Engineer: What surface does the binder cover on this DRTGG domain-containing protein from a Spirochaetales bacterium?

The target sequence: MGVKITLQKVLETLEAESLIPDAPLERTLEYACASDLMSDVLTFSRPKSILLTGLVTPQTVRTAEVADLLAVCFVFGKEPTGETIRLAKETGIPLFRTPYSLFTASGMLYALGITSCRDSK

The starting binder, 67 residues long: NREAYEIVQALAEQVIAYAEDPDAKSEDLEDLAEALEKYIERFGDDEEIVAVLERMLRYVRKVLAER

Co-folded model of the target and the binder:
């Protein structure tokens, strides 16, 4: 069902800046999760998703590691702390940021055909 | 399965809390691992729920091994 889109296309769409070198731009993804509550991310996200979030703390990177996410993109152009970047390098989690709001970024990825995380149905 | 998601979310909250707490006691992490094992068995027919719980359990065990 989901459309597989390259990480490069996702980042171009979001006008995203990479915060860590050597992002795996050729990797494809079909899922995204958009939330500021990391317990919901851990519960409802699918592995190899991109996470859209405004929470720029190390908690976000740890959650991405546990949930086996492909990447994290911070919204509203937020800059993560040095501690967050350090943890992302240690865990191999690519970090990006976009100038767009959580809602706008979510809609842009949805329009590309990317599928949302699980619902609680 | 509403009940399953409620349980998973409660466990996820505990996992996140321990990830943030450098002073978490090994006994508390061991109790969390046992709870995760119990629910993996209980929800064994639901592959997606089990996969989420197994990822959480793997993390808790990694933290325990580092102590």
């Amino acid at each position: 069902m989901g459309v597989k889109i390259t990480l490069q296309k996702v980042l171009e769409t979001l006008e995203a800046e990479s915060l860590i070198p050597d992002a795996p731009l050729e990797r494809t993804l079909e899922y995204a999760c958009a939330s500021d509550l990391m317990s919901d991310v851990l519960t409802f996200s699918r592995p190899k998703s991109i996470l859209l979030t405004g929470l720029v703390t190390p908690q976000t990177v740890r959650t991405a590691e546990v949930a086996d996410l492909l990447a994290v993109c911070f919204v509203f152009g937020k800059e993560p702390t040095g501690e967050t970047i350090r943890l992302a390098k240690e865990t191999g989690i690519p970090l990006f940021r976009t100038p767009y709001s959580l809602f706008t970024a979510s809609g842009m990825l949805y329009a590309l055909g990317i599928t949302s995380c699980r619902d609680s149905k | 399965n509403r009940e399953a998601y409620e349980i998973v979310q409660a466990l996820a909250e505990q996992v996140i809390a321990y990830a943030e707490d450098p002073d978490a006691k090994s006994e508390d992490l061991e109790d969390l691992a046992e709870a995760l094992e119990k629910y993996i068995e209980r929800f064994g027919d639901d592959e997606e729920i089990v996969a989420v719980l197994e990822r959480m359990l793997r993390y808790v065990r990694k933290v325990l091994a580092e102590r």

Analyst: It covers two helical stretches of the target, Met38 to Phe44 and Gln59 to Ala67, plus loop residues such as Pro47 and Arg118. The binder meets them with its first and third helices. All structures and binding outcomes here are computed, not measured.

Engineer: With that binder as the reference, how does binding shift with A12K/R55P?

Analyst: It is predicted to shift far downward. In the reference, binder Ala12 rests on target Ser39 and Leu42, and binder Arg55 on target Pro47 and Ala67. The mutant has no reliable placement. Lysine may crowd a tight spot and proline may disrupt the third helix, but their effects can't be separated.

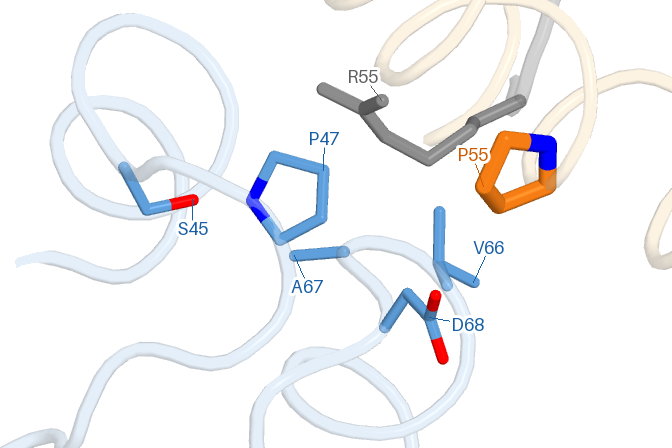
R55P near target Pro47 and Ala67, with the old side chain gray, the new one orange and target residues blue. Here and below, any dashes link polar atoms that lie close in one sampled model; the text counts only contacts that most of the models share.

Engineer: Would I16L/R55Y hold the target more firmly?

Analyst: No, far less firmly, the model predicts. Binder Ile16 nestles among target Met38, Ser39, Leu42 and Gln59, and the mutant's position is uncertain. Leucine is similarly greasy but branches differently, while tyrosine replaces flexible Arg55 with a rigid ring. Either could spoil the fit.

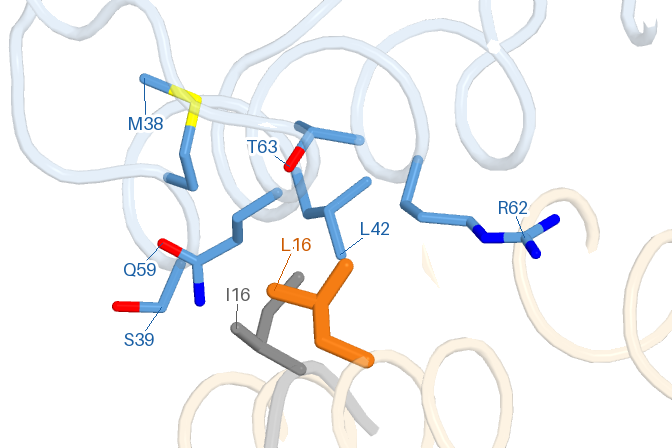
I16L among target Met38, Ser39, Leu42 and Gln59.

Engineer: Does the binder do better with E48M?

Analyst: No, predicted binding is about the same. Binder Glu48 forms a salt bridge with target Arg118. Methionine gives up the charge but still lies against that arginine, so the bridge looks dispensable. Binder Tyr59 also loses touch with target Arg62.

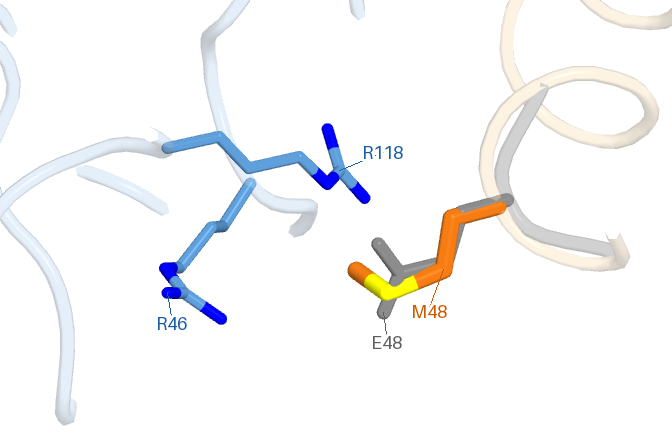
E48M beside target Arg46 and Arg118.

Engineer: Would Y59R make binding worse or better?

Analyst: Worse, in the prediction. The ring of binder Tyr59 lies on target Arg62 and Val66, and no dependable pose emerges with arginine. Losing that ring and putting a positive charge near Arg62 are both plausible causes.

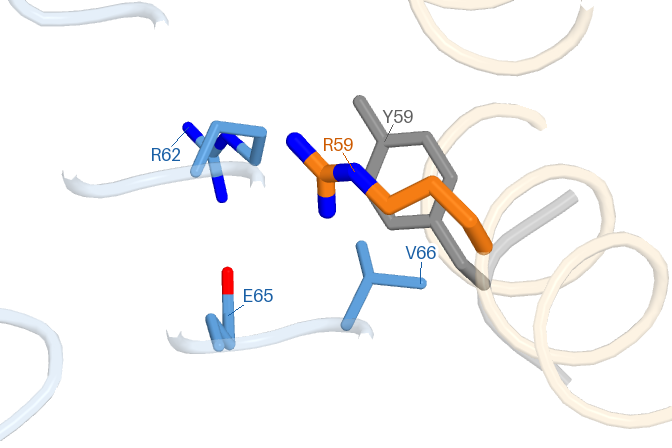
Y59R laid onto the reference pose, near target Arg62, Glu65 and Val66.

Engineer: How would you describe the impact of A12P/R55F?

Analyst: Strongly negative, by prediction. The mutant finds no convincing placement. Proline lacks the backbone hydrogen the first helix needs where it meets target Ser39 and Leu42, and phenylalanine may fit poorly by target Pro47 and Ala67. Neither edit can be singled out.

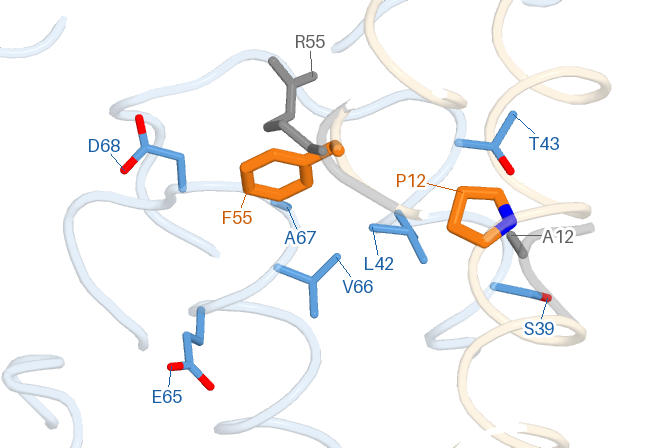
A12P/R55F laid onto the reference pose, near target Ser39, Leu42 and Ala67.

Engineer: What's the binding outcome of E48D/V52T?

Analyst: A predicted improvement, so this becomes the reference. The shorter Asp48 keeps the salt bridge to target Arg118. Binder Val52 only grazes the target, whereas Thr52 settles against target Thr43, perhaps suiting that partly polar neighbor. Binder Ala19 also reaches target Arg62. The credit belongs to the pair.

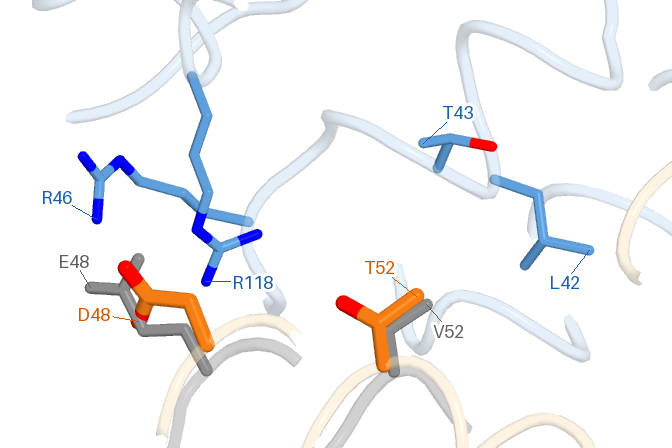
E48D/V52T near target Leu42, Thr43 and Arg118.

Engineer: How does binding shift with R55L?

Analyst: Downward, the model says. Leucine removes a like-charge pairing with target Arg118, but trades target Pro47 for Val66 while keeping Ala67. Despite new contacts elsewhere, binder Val8, Ala12 and Ile16 each lose a partner. Arginine's reach may help seat the whole binder.

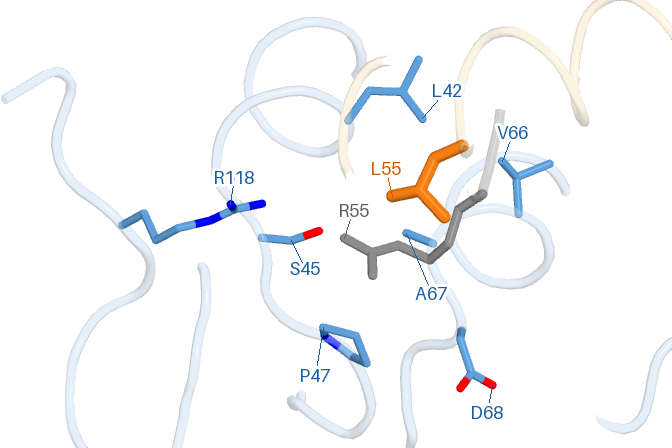
R55L near target Pro47, Val66, Ala67 and Arg118.

Engineer: Would R2H give a firmer hold?

Analyst: No, the expected hold is about as firm as before. Binder Arg2 has no consistent partner, and histidine touches target Ser120. That peripheral contact seems to add little.

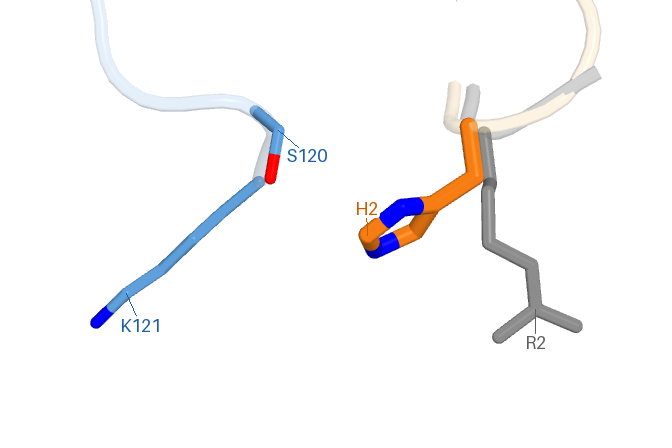
R2H beside target Ser120 and Lys121.

Engineer: Is binding better with E20H/M56I?

Analyst: No, it is predicted to be worse. Binder His20 preserves glutamate's hydrogen bond to target Gln59, but Ile56 loses methionine's contact with target Leu42. Binder Arg55 moves onto Leu42, while binder Ile16 and Ala19 each lose a contact. Isoleucine's shorter reach is a suspect, though it isn't isolated.

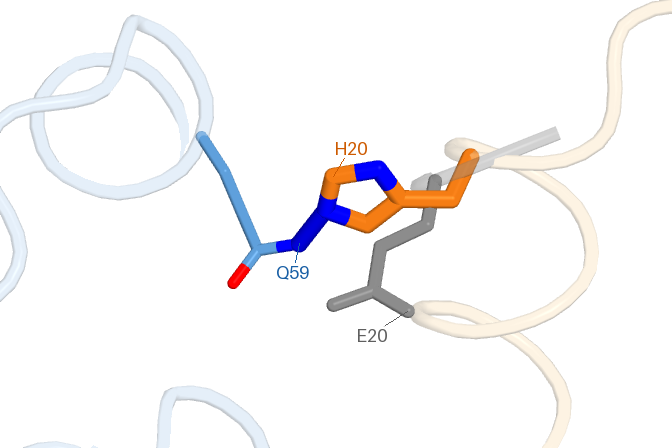
E20H beside target Gln59, with the old binder laid onto the new pose.

Engineer: Would E20T/R55E make it worse or better?

Analyst: Far worse, as modelled, with no trustworthy pose. Threonine may be too short for binder Glu20's bond to target Gln59. Glutamate at 55 might be expected to attract target Arg118, but it also replaces the long side chain lying on target Pro47 and Ala67.

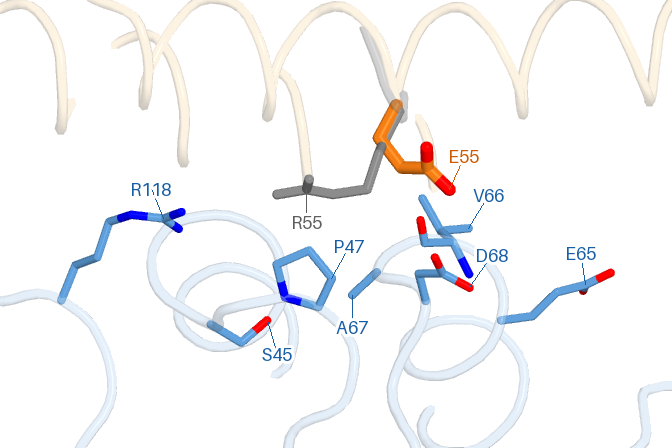
R55E laid onto the reference pose, near target Pro47, Ala67 and Arg118.

Engineer: What is the impact of Y5F/E20S?

Analyst: Most likely negligible, going by the prediction. Binder Phe5 stays on target Phe44 and exchanges target Thr43 for Ser120. Binder Ser20 loses the hydrogen bond to target Gln59 and hardly reaches it. Unless the edits offset each other, neither that bond nor tyrosine's hydroxyl matters much.

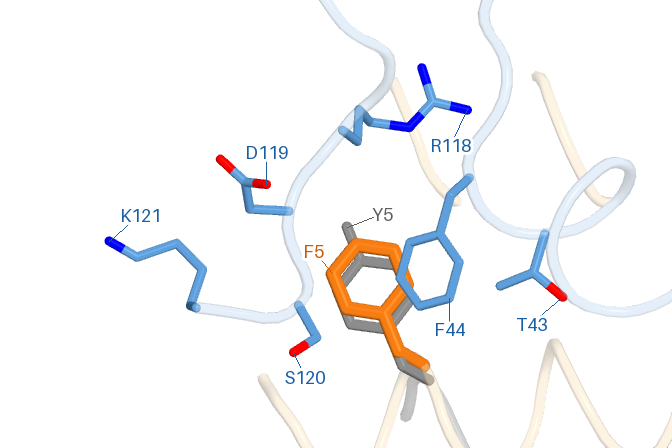
Y5F near target Thr43, Phe44 and Ser120.

Engineer: What's the outcome of V8Y?

Analyst: A large predicted reduction. Binder Val8 sits against target Thr43, and with tyrosine the binder can't be placed with confidence. The ring probably needs more room than the first helix has there.

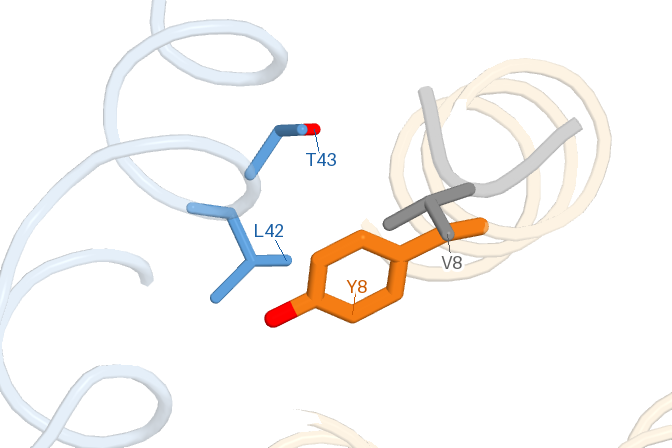
V8Y beside target Leu42 and Thr43.

Engineer: How does binding shift with D48A/R55E?

Analyst: It shifts downward in the model, and the binder adopts a different pose. Ala48 loses the salt bridge to target Arg118, Glu55 leaves target Pro47 and Ala67, and neither finds a stable partner. Removing both footholds may let the third helix drift.

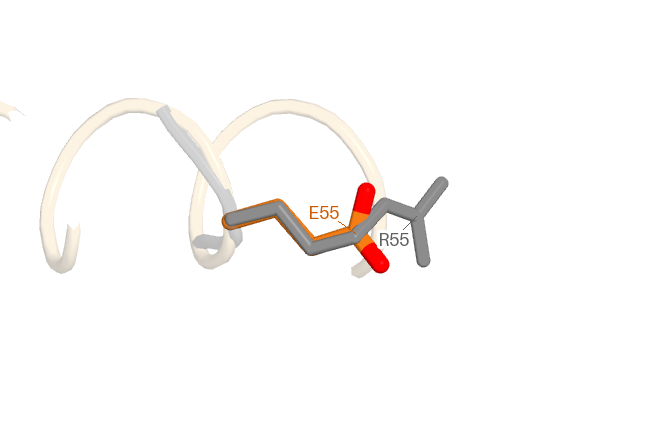
R55E with the old binder laid onto the new pose, and no target residue close enough to draw.

Engineer: Would the binder hold on more firmly with Y5H?

Analyst: No, much less firmly, according to the prediction. Binder Tyr5 covers target Thr43 and Phe44, and histidine leaves the pose unresolved. Since phenylalanine is tolerated, this patch seems to want a larger, less polar ring than histidine offers.

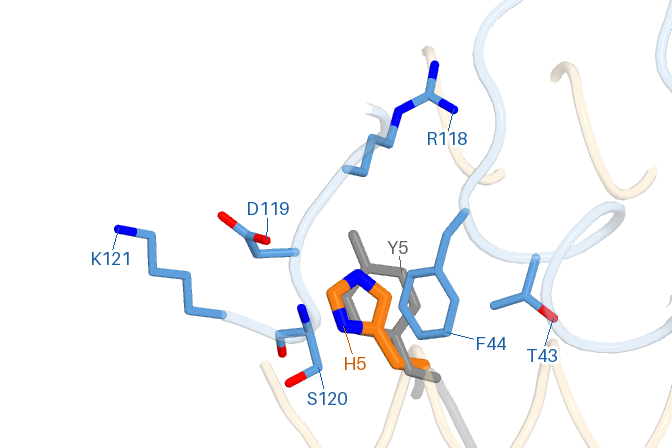
Y5H near target Thr43 and Phe44.

Engineer: Does it bind better with R2H/E20M?

Analyst: Yes, far better in the prediction, and both edits enter the reference. Binder Met20 exchanges the hydrogen bond to target Gln59 for packing across target Pro58, Gln59 and Arg62. His2 has no lasting contact, and R2H alone changes little, so methionine probably drives the gain. Its flexible, nonpolar chain can cover the carbon-rich parts of those residues.

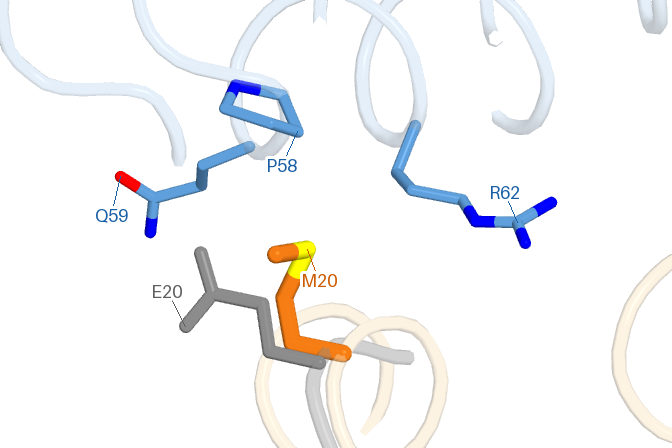
E20M against target Pro58, Gln59 and Arg62.

Engineer: Would Q9H be worse or better?

Analyst: Better, as computed, making this the new reference. Binder Gln9 hydrogen-bonds to target Ser39 and Asp40. Histidine keeps both bonds and adds packing against those residues and target Thr43, although binder Thr52 loses its Thr43 contact. A flat, polar ring apparently does both jobs.

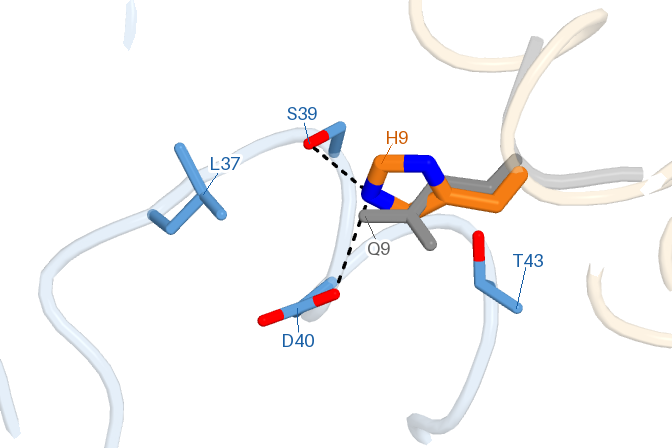
Q9H among target Ser39, Asp40 and Thr43.

Engineer: How would you describe the impact of M20W?

Analyst: Negative, the model suggests. In the current reference, binder Met20 lies on target Arg62 and Thr63. Tryptophan keeps both and adds target Gln59, but binder Val15 comes away from target Leu42. The bulky ring may prop the helix off the surface.

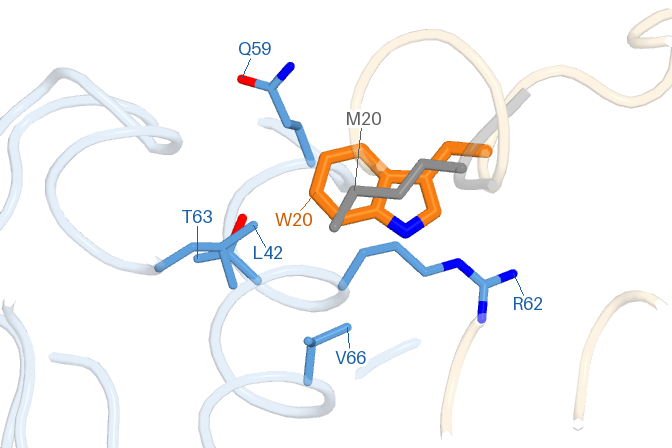
M20W near target Gln59, Arg62 and Thr63.

Engineer: What's the outcome of R55K/Y59F?

Analyst: A reduction in predicted binding. Binder Lys55 keeps target Ala67 but loses Pro47, while binder Phe59 keeps target Val66 and adds Glu65. Binder Val15 again leaves target Leu42. Positive charge alone may not substitute for arginine's shape, though the missing tyrosine hydroxyl could also matter.

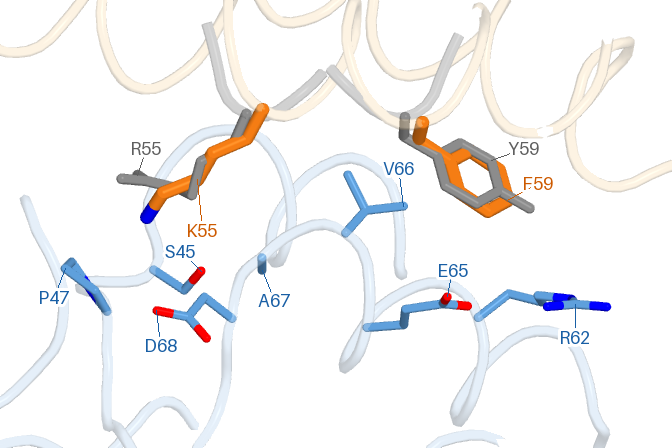
R55K/Y59F near target Pro47, Glu65, Val66 and Ala67.

Engineer: How does binding shift with I16R/D48Y?

Analyst: Sharply downward, by prediction. Binder Arg16 retains only target Gln59, abandoning Met38, Ser39 and Leu42, and binder Val15 loses Leu42 too. Binder Tyr48 gives up the salt bridge but still touches target Arg118 and hydrogen-bonds to the target backbone from Thr43 to Ser45. Since methionine is tolerated at 48, a charge in the greasy site at 16 is the likelier cause.

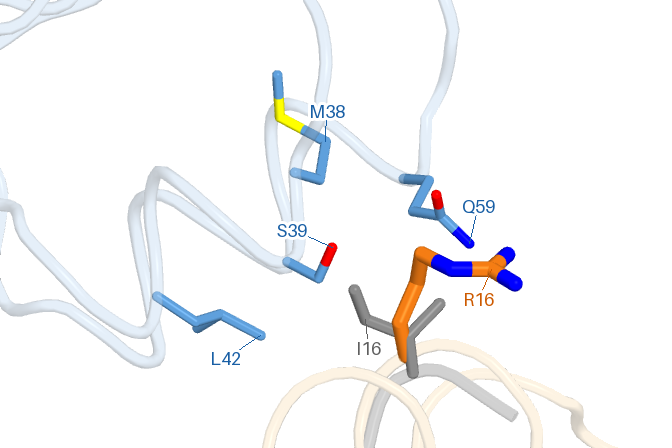
I16R near target Met38, Ser39, Leu42 and Gln59.

Engineer: Which design is best overall?

Analyst: The one carrying R2H/Q9H/E20M/E48D/V52T. It is predicted to bind far better than the starting binder, with a confidently modelled interface.

Its sequence: NHEAYEIVHALAEQVIAYAMDPDAKSEDLEDLAEALEKYIERFGDDEDIVATLERMLRYVRKVLAER

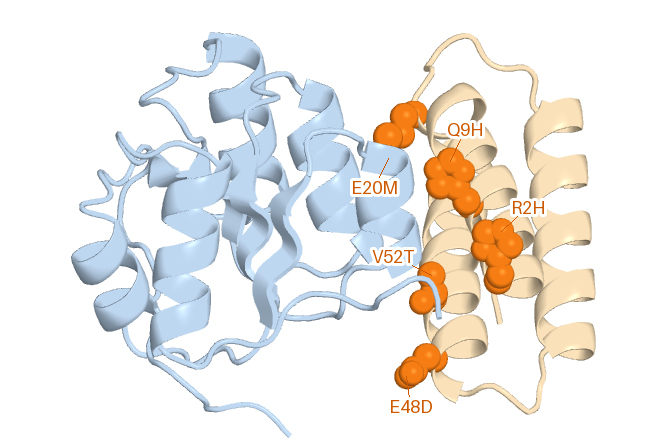
The final complex, with the target pale blue, the binder pale orange and side chains that differ from the start as orange spheres.

Engineer: So what does this target want from a binder?

Analyst: The predictions favor a closely fitted first helix. That means tyrosine or phenylalanine at binder position 5 over target Phe44, compact Val8 against target Thr43, and His9 bonding to target Ser39 and Asp40. Binder Ala12, Val15 and Ile16 supply nonpolar cover for target Leu42, and flexible Met20 lies over target Arg62 and Thr63.

On the third helix, they favor Asp48 by target Arg118, together with Thr52. Binder Arg55 spans target Pro47 and Ala67, Met56 reaches target Leu42, and Tyr59 covers target Val66. Binder Lys62 pairs with target Glu65.

They argue against bulky rings at binder positions 8 and 20, histidine at 5 and arginine at 59. Helix prolines, positive charges at 12 or 16, and replacing Arg55 also look unfavorable, though most of that evidence comes from paired edits.